The target is a PqqD family protein from Nocardiopsis.

Target sequence: MNMVAYIPSESVKFVLQQDGGMLLDLSNGHFYGLNPTSALLWNALIGGTDPEELTENLSAETGADPQIVKADVTRLVQDLCERGLLSPEGE

Starting antibody Fv, numbered sequentially along each chain: VH: QVQLVQSGSELKKPGASVKVSCKASEYIFTNFILNWVKQAPGQGFEWMGWIYTEEGVATYAQGFTGRFVFSLDTSVSTAYLQISSLKAEDTATYYCANIQNFALQYWGQGTTVTVSS VL: DVVMTQTPPSLPVNPGEPASISCRSSQSLQSGFFPESVHWYLQKPGQSPQLLIYKVSDRFSGVPDRFSGSGSGTDFTLKISWVEAEDVGVYFCSQLSYSPITFGGGTKLEIK

Predicted structure:
Amino acid sequence: MNMVAYIPSESVKFVLQQDGGMLLDLSNGHFYGLNPTSALLWNALIGGTDPEELTENLSAETGADPQIVKADVTRLVQDLCERGLLSPEGE
Amino acid sequence: QVQLVQSGSELKKPGASVKVSCKASEYIFTNFILNWVKQAPGQGFEWMGWIYTEEGVATYAQGFTGRFVFSLDTSVSTAYLQISSLKAEDTATYYCANIQNFALQYWGQGTTVTVSS
Amino acid sequence: DVVMTQTPPSLPVNPGEPASISCRSSQSLQSGFFPESVHWYLQKPGQSPQLLIYKVSDRFSGVPDRFSGSGSGTDFTLKISWVEAEDVGVYFCSQLSYSPITFGGGTKLEIK
């Protein structure tokens, strides 16, 4: 269970796109495309929604199985952290 | 509709400089990923890097980190590519293009720079 | 850097016949949470490139439905179900899944 909020790296900017978004890492020039679902999740995470609350909200809105949604949110957060785009607050 | 209009073609001698402009119309210039792309005569495309217009931060591809400078004048919604110490190998058509839907969706018409002694 | 190997380099076709162009990436472009950013462009003689297909298979606005894209991972294909005279030009694939942006070498489509 992760009860800690997440923050974006200071060099990372979100740019809204017609069908999702992009993350730009201004420190190294890397960029990452986000599909519409991933873009919504990014904005919720950096807006202070913890992963557990995010899972509950997304499950309720989509009607998807909460355990599948939880696994997807967990993988997304892990991937973003491994890429240096996101970190737990207080680290 | 987004339109990118570039400055006219240039004939230069080795060692000179050139500054290519790319003006955006009907465009919110402050949240835009503007790319520069080189196409040597009869060849394919080589990505040179991009500038993020909201922050004015440029990133250059390897091979374009020296003589090439991206800049902006947001008051006229215009981006610039400056190439200094021109070499014969800089002879190419240079395009500005923005990323949308993860693609280089809107392209300028291109600016041909010819470097000849 | 991701290398995009495009084949064939030259594609002479009779009007009304199908055409197929292949791009192979040097590494898988599948990313799970990030769409496969493989795109196809046409550069008609004397013109700047125009987007045909984006995100592997999505047809850009105004592009005839005889153009289709497919593929995943490392193998991507552009198909023209029947070629018309206006299709003449050089076709390029590109990938934006990984920085830096890279392009295929191009396929010159000509009418026989």

All structures and effects described here are model-based predictions, and none has been checked experimentally.

## Variant 1: both chains

VH N31->D/Y52->L with VL F33->L/Y54->N is predicted to disfavor binding. VH Y52 covers target K13, V15, L24 and L26, whereas leucine reaches only L24 and L26. VL L33 keeps target L76 but loses R75, and its backbone hydrogen bond moves from S38 to N35. The other mutations remove marginal contacts. Lost aromatic surface may be responsible, though no mutation is isolated.

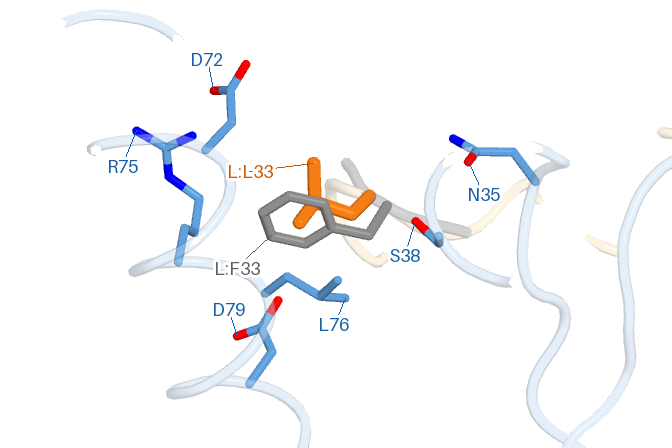
VL F33->L (old side chain gray, new orange) is shown with target N35, S38, R75 and L76 (blue). Each close-up shows one of several predicted models, with close polar atoms joined by dashes; the discussion ignores those that don't recur across predictions.

## Variant 2: VL 37 and 101

This variant carries VL S37->M/I101->V and is predicted to bind more strongly than the parent. Serine makes no lasting contact, but the longer, nonpolar methionine reaches target F31, while V101 eases away from that ring. VH I33 and I99 also meet F31 now, so better burial of it is a plausible explanation. Both mutations carry forward.

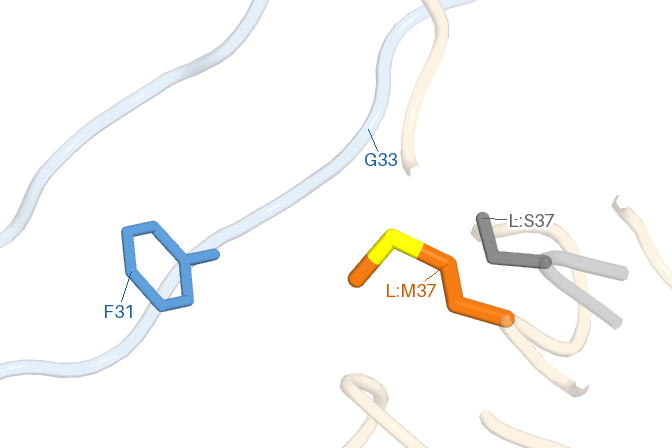
VL S37->M is shown with target F31 and G33.

## Variant 3: VL 35

Here VL P35->I raises predicted binding. Proline rests against target G33 but has no backbone NH to donate. Isoleucine forms a backbone-to-backbone hydrogen bond with G33 and extends the packing to L34 and N35, and both features probably help. VH F102 also gains target Q17 and D19. This becomes the parent.

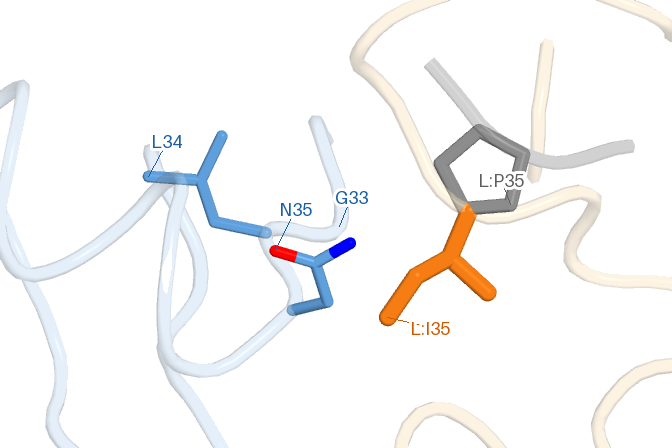
VL P35->I is shown with target G33, L34 and N35.

## Variant 4: VL 35 and 37

VL I35->Q/M37->V, within CDR-L1, disfavors binding in the model. Glutamine preserves the hydrogen bond to target G33 but gives up L34 and N35. In this parent, VL M37 spans target M22, F31, Y32 and G33, and the shorter valine holds none of them. Either loss could account for the result.

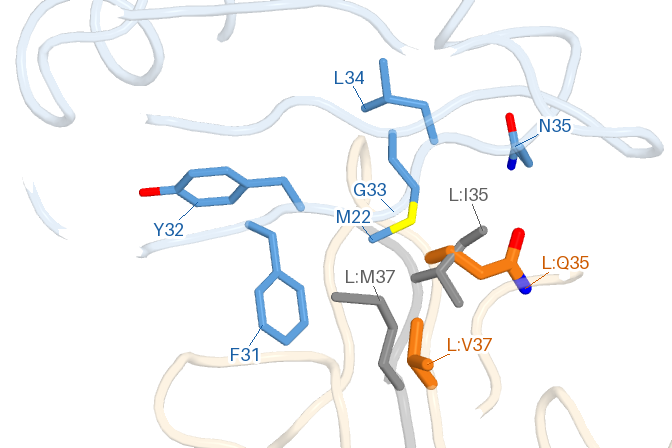
VL I35->Q/M37->V is shown with target M22 and F31 through N35.

## Variant 5: VH 32 and VL 29, 31 and 99

With VH F32->L and VL L29->F/S31->D/S99->N, the binder is expected to bind more strongly than the parent. VL S31 only grazes target R83, whereas aspartate forms a salt bridge with it, albeit near the like-charged D79. VL N99 retains serine's contact with target H30 and adds a hydrogen bond to the N28 backbone. VH 32 and VL 29 stay off the target. The new polar contacts are the likeliest contributors, but their shares are unknown, and all four mutations are kept.

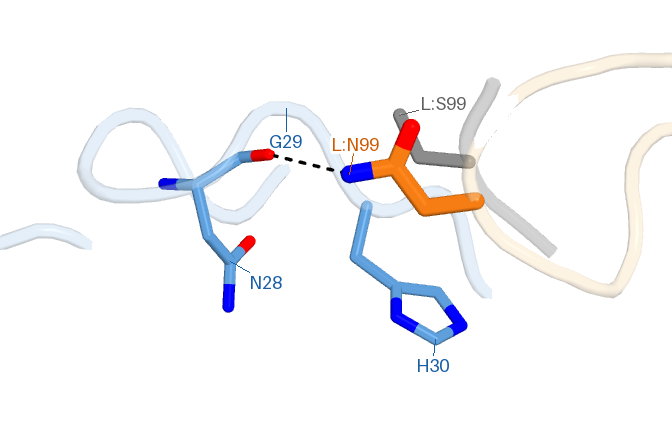
VL S99->N is shown with target N28, G29 and H30.

## Variant 6: VH 55 and 100

Here VH E55->T/Q100->E keeps predicted binding about steady. Threonine gives up the salt bridge to target K13 and only brushes K13 and L26. Position 100 is marginal to target Q17 with either residue. The parent is retained.

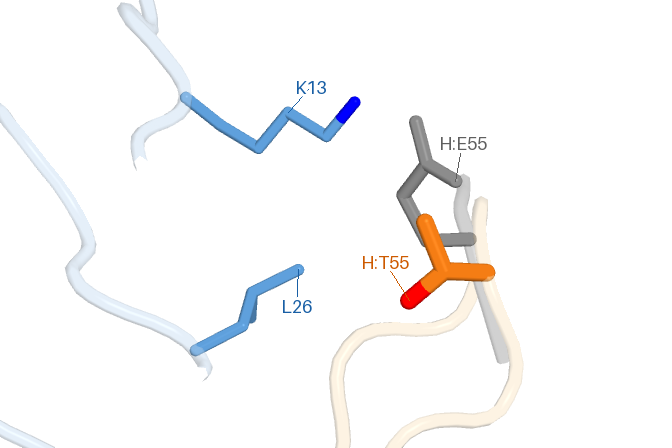
VH E55->T is shown with target K13 and L26.

## Variant 7: VH 100

VH Q100->E alone, within CDR-H3, has a roughly neutral predicted influence on binding. Both side chains just skim target Q17, so the added charge apparently finds little to interact with.

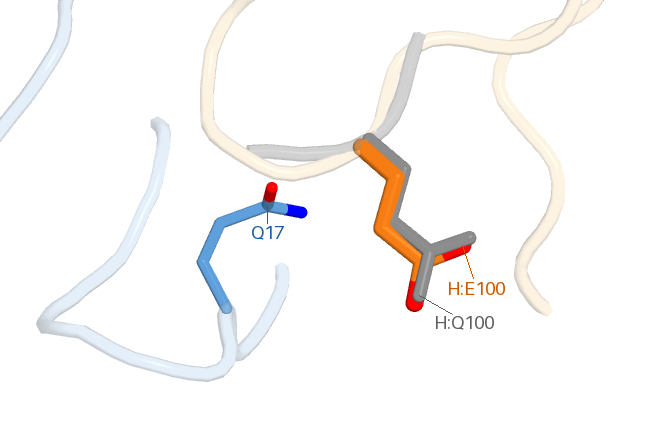
VH Q100->E is shown with target Q17.

## Variant 8: VL 31, 37, 98 and 99

This variant carries VL D31->G/M37->S/Y98->N/N99->S and is modelled to bind more weakly than the parent. It loses the salt bridge to target R83, the methionine's packing around F31 and the hydrogen bond to N28, along with the tyrosine's faint touch on H30. That fits the earlier gains at VL 31, 37 and 99 without ranking them.

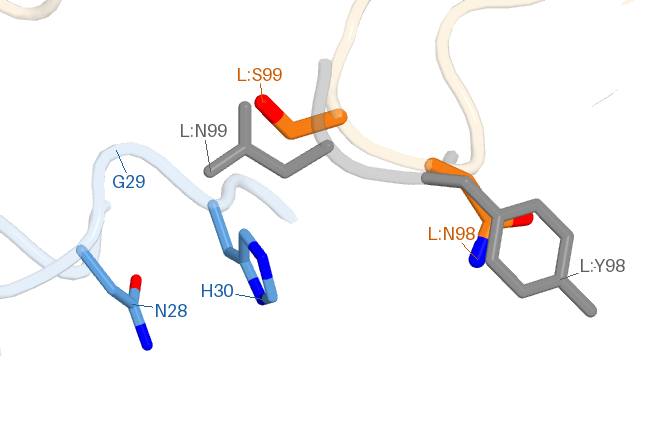
VL Y98->N/N99->S is shown with target N28, G29 and H30.

## Variant 9: VH 55

Here VH E55->T by itself keeps computed binding about level. The salt bridge to target K13 disappears again, with no second mutation to compensate. Charge pairs can contribute little when water competes for both partners, which may apply here.

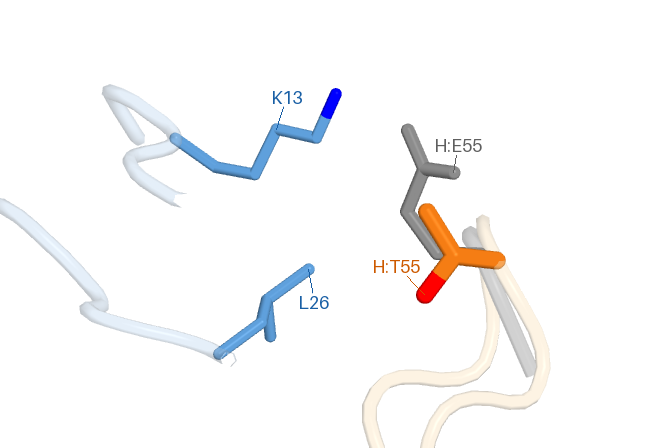
VH E55->T is shown beside target K13 and L26.

## Variant 10: the VH loops

VH I33->L/V57->T/T59->V/F102->P, across the binding loops, is predicted to disfavor binding. The first three positions keep their target partners, and VH L33 adds M22. The VH F102 ring, however, lies against target Q17, D19, G21, M22 and G33, while proline only skims the last two. That makes it the main suspect, although VH W50, Y52 and E55 also shed contacts.

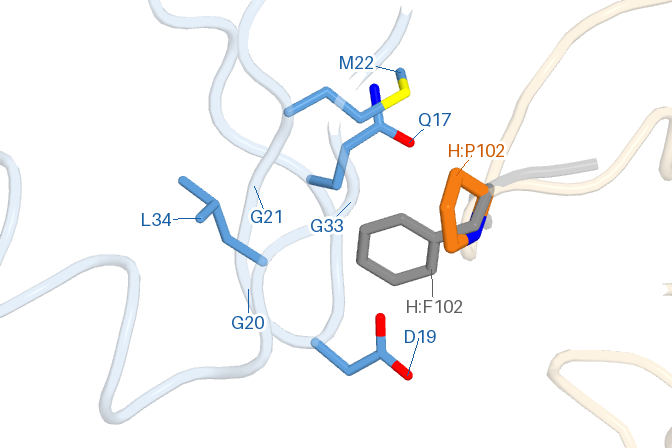
VH F102->P is shown with target Q17, D19, G21, M22 and G33.

## Variant 11: VH 31

With VH N31->E, the binder is expected to bind about as strongly as the parent. Neither residue engages the target consistently, which probably explains why the charge is tolerated.

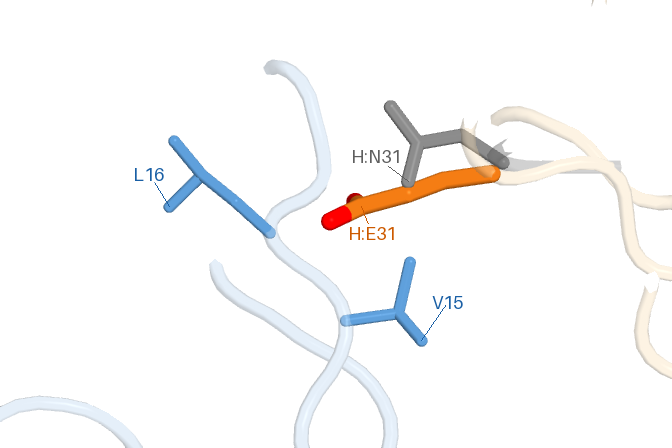
VH N31->E is shown with target V15 and L16.

## Variant 12: VH 31 and 53

Here VH N31->E/T53->P leaves predicted binding essentially unchanged. Neither position holds a target contact before or after, and CDR-H2 seems to accommodate the more rigid proline. The parent stays.

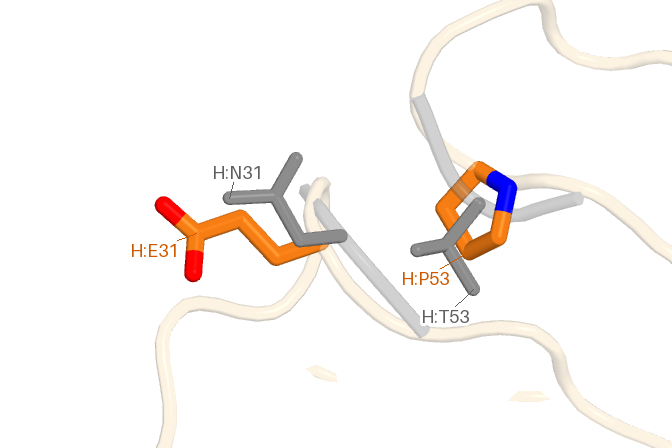
VH N31->E/T53->P is shown, with no target residue near enough to draw.

## Variant 13: VL 34

VL F34->G, within the binding region, disfavors binding in the prediction. Phenylalanine sits among target Y32, L34, L80 and R83, bridging strand and helix, and glycine loses all of them. Its neighbors suffer too: VL D31 loses the R83 salt bridge, and VL F33 loses packing against target S38 and L41. The ring probably both fills a hydrophobic site and holds the loop in place.

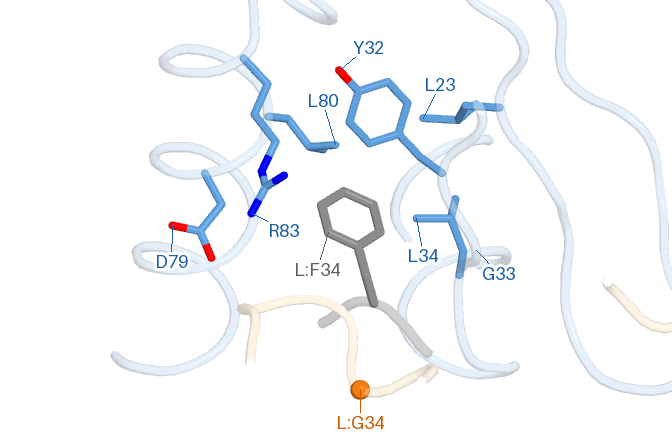
VL F34->G is shown with target Y32, L34, L80 and R83.

## Variant 14: VH 33, 50 and 102 and VL 33

This variant combines VH I33->T/W50->Q/F102->L with VL F33->Y and is predicted to bind more weakly than the parent. VH T33 loosens from target L24 and F31. VH W50 covers target L24, L26, G29 and F31 and hydrogen-bonds to the G29 backbone, but glutamine keeps only L24. VH L102 loses target D19 and G21, though it gains a backbone hydrogen bond to Q17.

VL F33 nestles among target L34, S38, L41, L76 and L80, whereas tyrosine contacts only R75 and L76 and loses the backbone bond to S38. Its hydroxyl may suit that mostly nonpolar pocket poorly, but the blame cannot be assigned to one mutation.

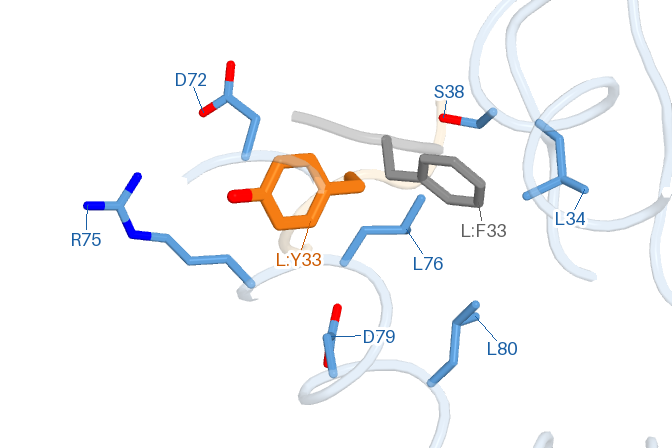
VL F33->Y is shown with target L34, S38, R75, L76 and L80.

## Variant 15: VH 55 and VL 30

Here VH E55->T with VL Q30->L holds modelled binding about steady. Losing the salt bridge to target K13 again appears to cost little, and VL 30 makes no stable contact as either residue.

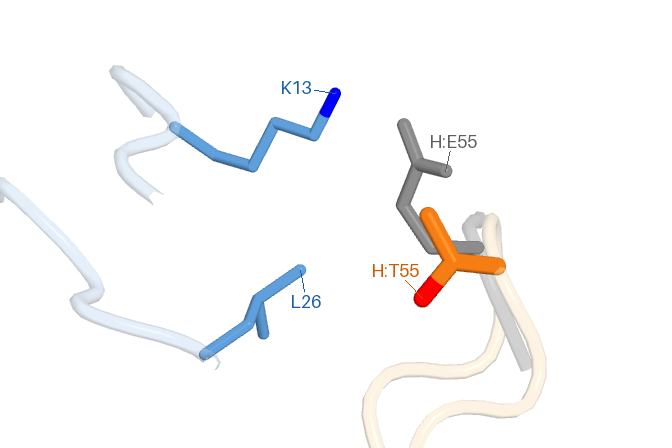
VH E55->T is shown next to target K13 and L26.

## Variant 16: VH 58 and VL 35

VH A58->P with VL I35->V has an approximately neutral predicted influence on binding. Valine, beta-branched like isoleucine, keeps the hydrogen bond to target G33 and the packing on G33, L34 and N35. VH 58 stays off the target, and although VH Y52 and V57 lose target L26, no net penalty shows. Neither mutation is kept.

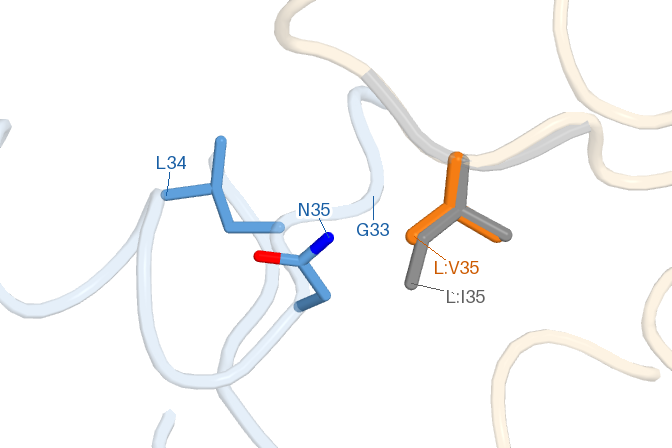
VL I35->V is shown with target G33, L34 and N35.

## The resulting design

The best design is variant 5, carrying VH F32->L and VL L29->F/S31->D/P35->I/S37->M/S99->N/I101->V. It has a confidently modelled interface and is predicted to bind far better than the start.

Final sequence: VH: QVQLVQSGSELKKPGASVKVSCKASEYIFTNLILNWVKQAPGQGFEWMGWIYTEEGVATYAQGFTGRFVFSLDTSVSTAYLQISSLKAEDTATYYCANIQNFALQYWGQGTTVTVSS VL: DVVMTQTPPSLPVNPGEPASISCRSSQSFQDGFFIEMVHWYLQKPGQSPQLLIYKVSDRFSGVPDRFSGSGSGTDFTLKISWVEAEDVGVYFCSQLSYNPVTFGGGTKLEIK

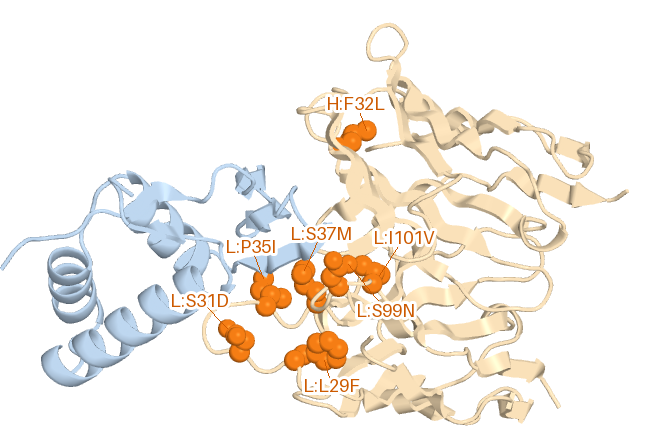
The final complex shows the target in pale blue, the binder in pale orange and side chains that differ from the start as orange spheres.

## What this target wants

The predictions favor a hydrophobic CDR-L1 spanning the target's strand and helices. The clearest single-mutation evidence supports phenylalanine at VL 34 and isoleucine at VL 35, where valine also seems adequate and the backbone should be free to bond with target G33.

Combined mutations suggest keeping phenylalanine at VL 33 among the target's leucines and a long nonpolar residue at VL 37 against target F31. They also favor aromatics at VH 50, 52 and 102 and a hydrophobe at VH 33, covering the strand surface around target V15, M22, L24 and F31. Aspartate at VL 31 and asparagine at VL 99 appear useful for reaching target R83 and the N28 backbone.

VH 31, 53, 55, 58 and 100 and VL 30 tolerate the substitutions tried, even when the salt bridge to target K13 is lost. The predictions argue against proline at VL 35, glycine at VL 34 and, less directly, shrinking the other aromatics or VL M37.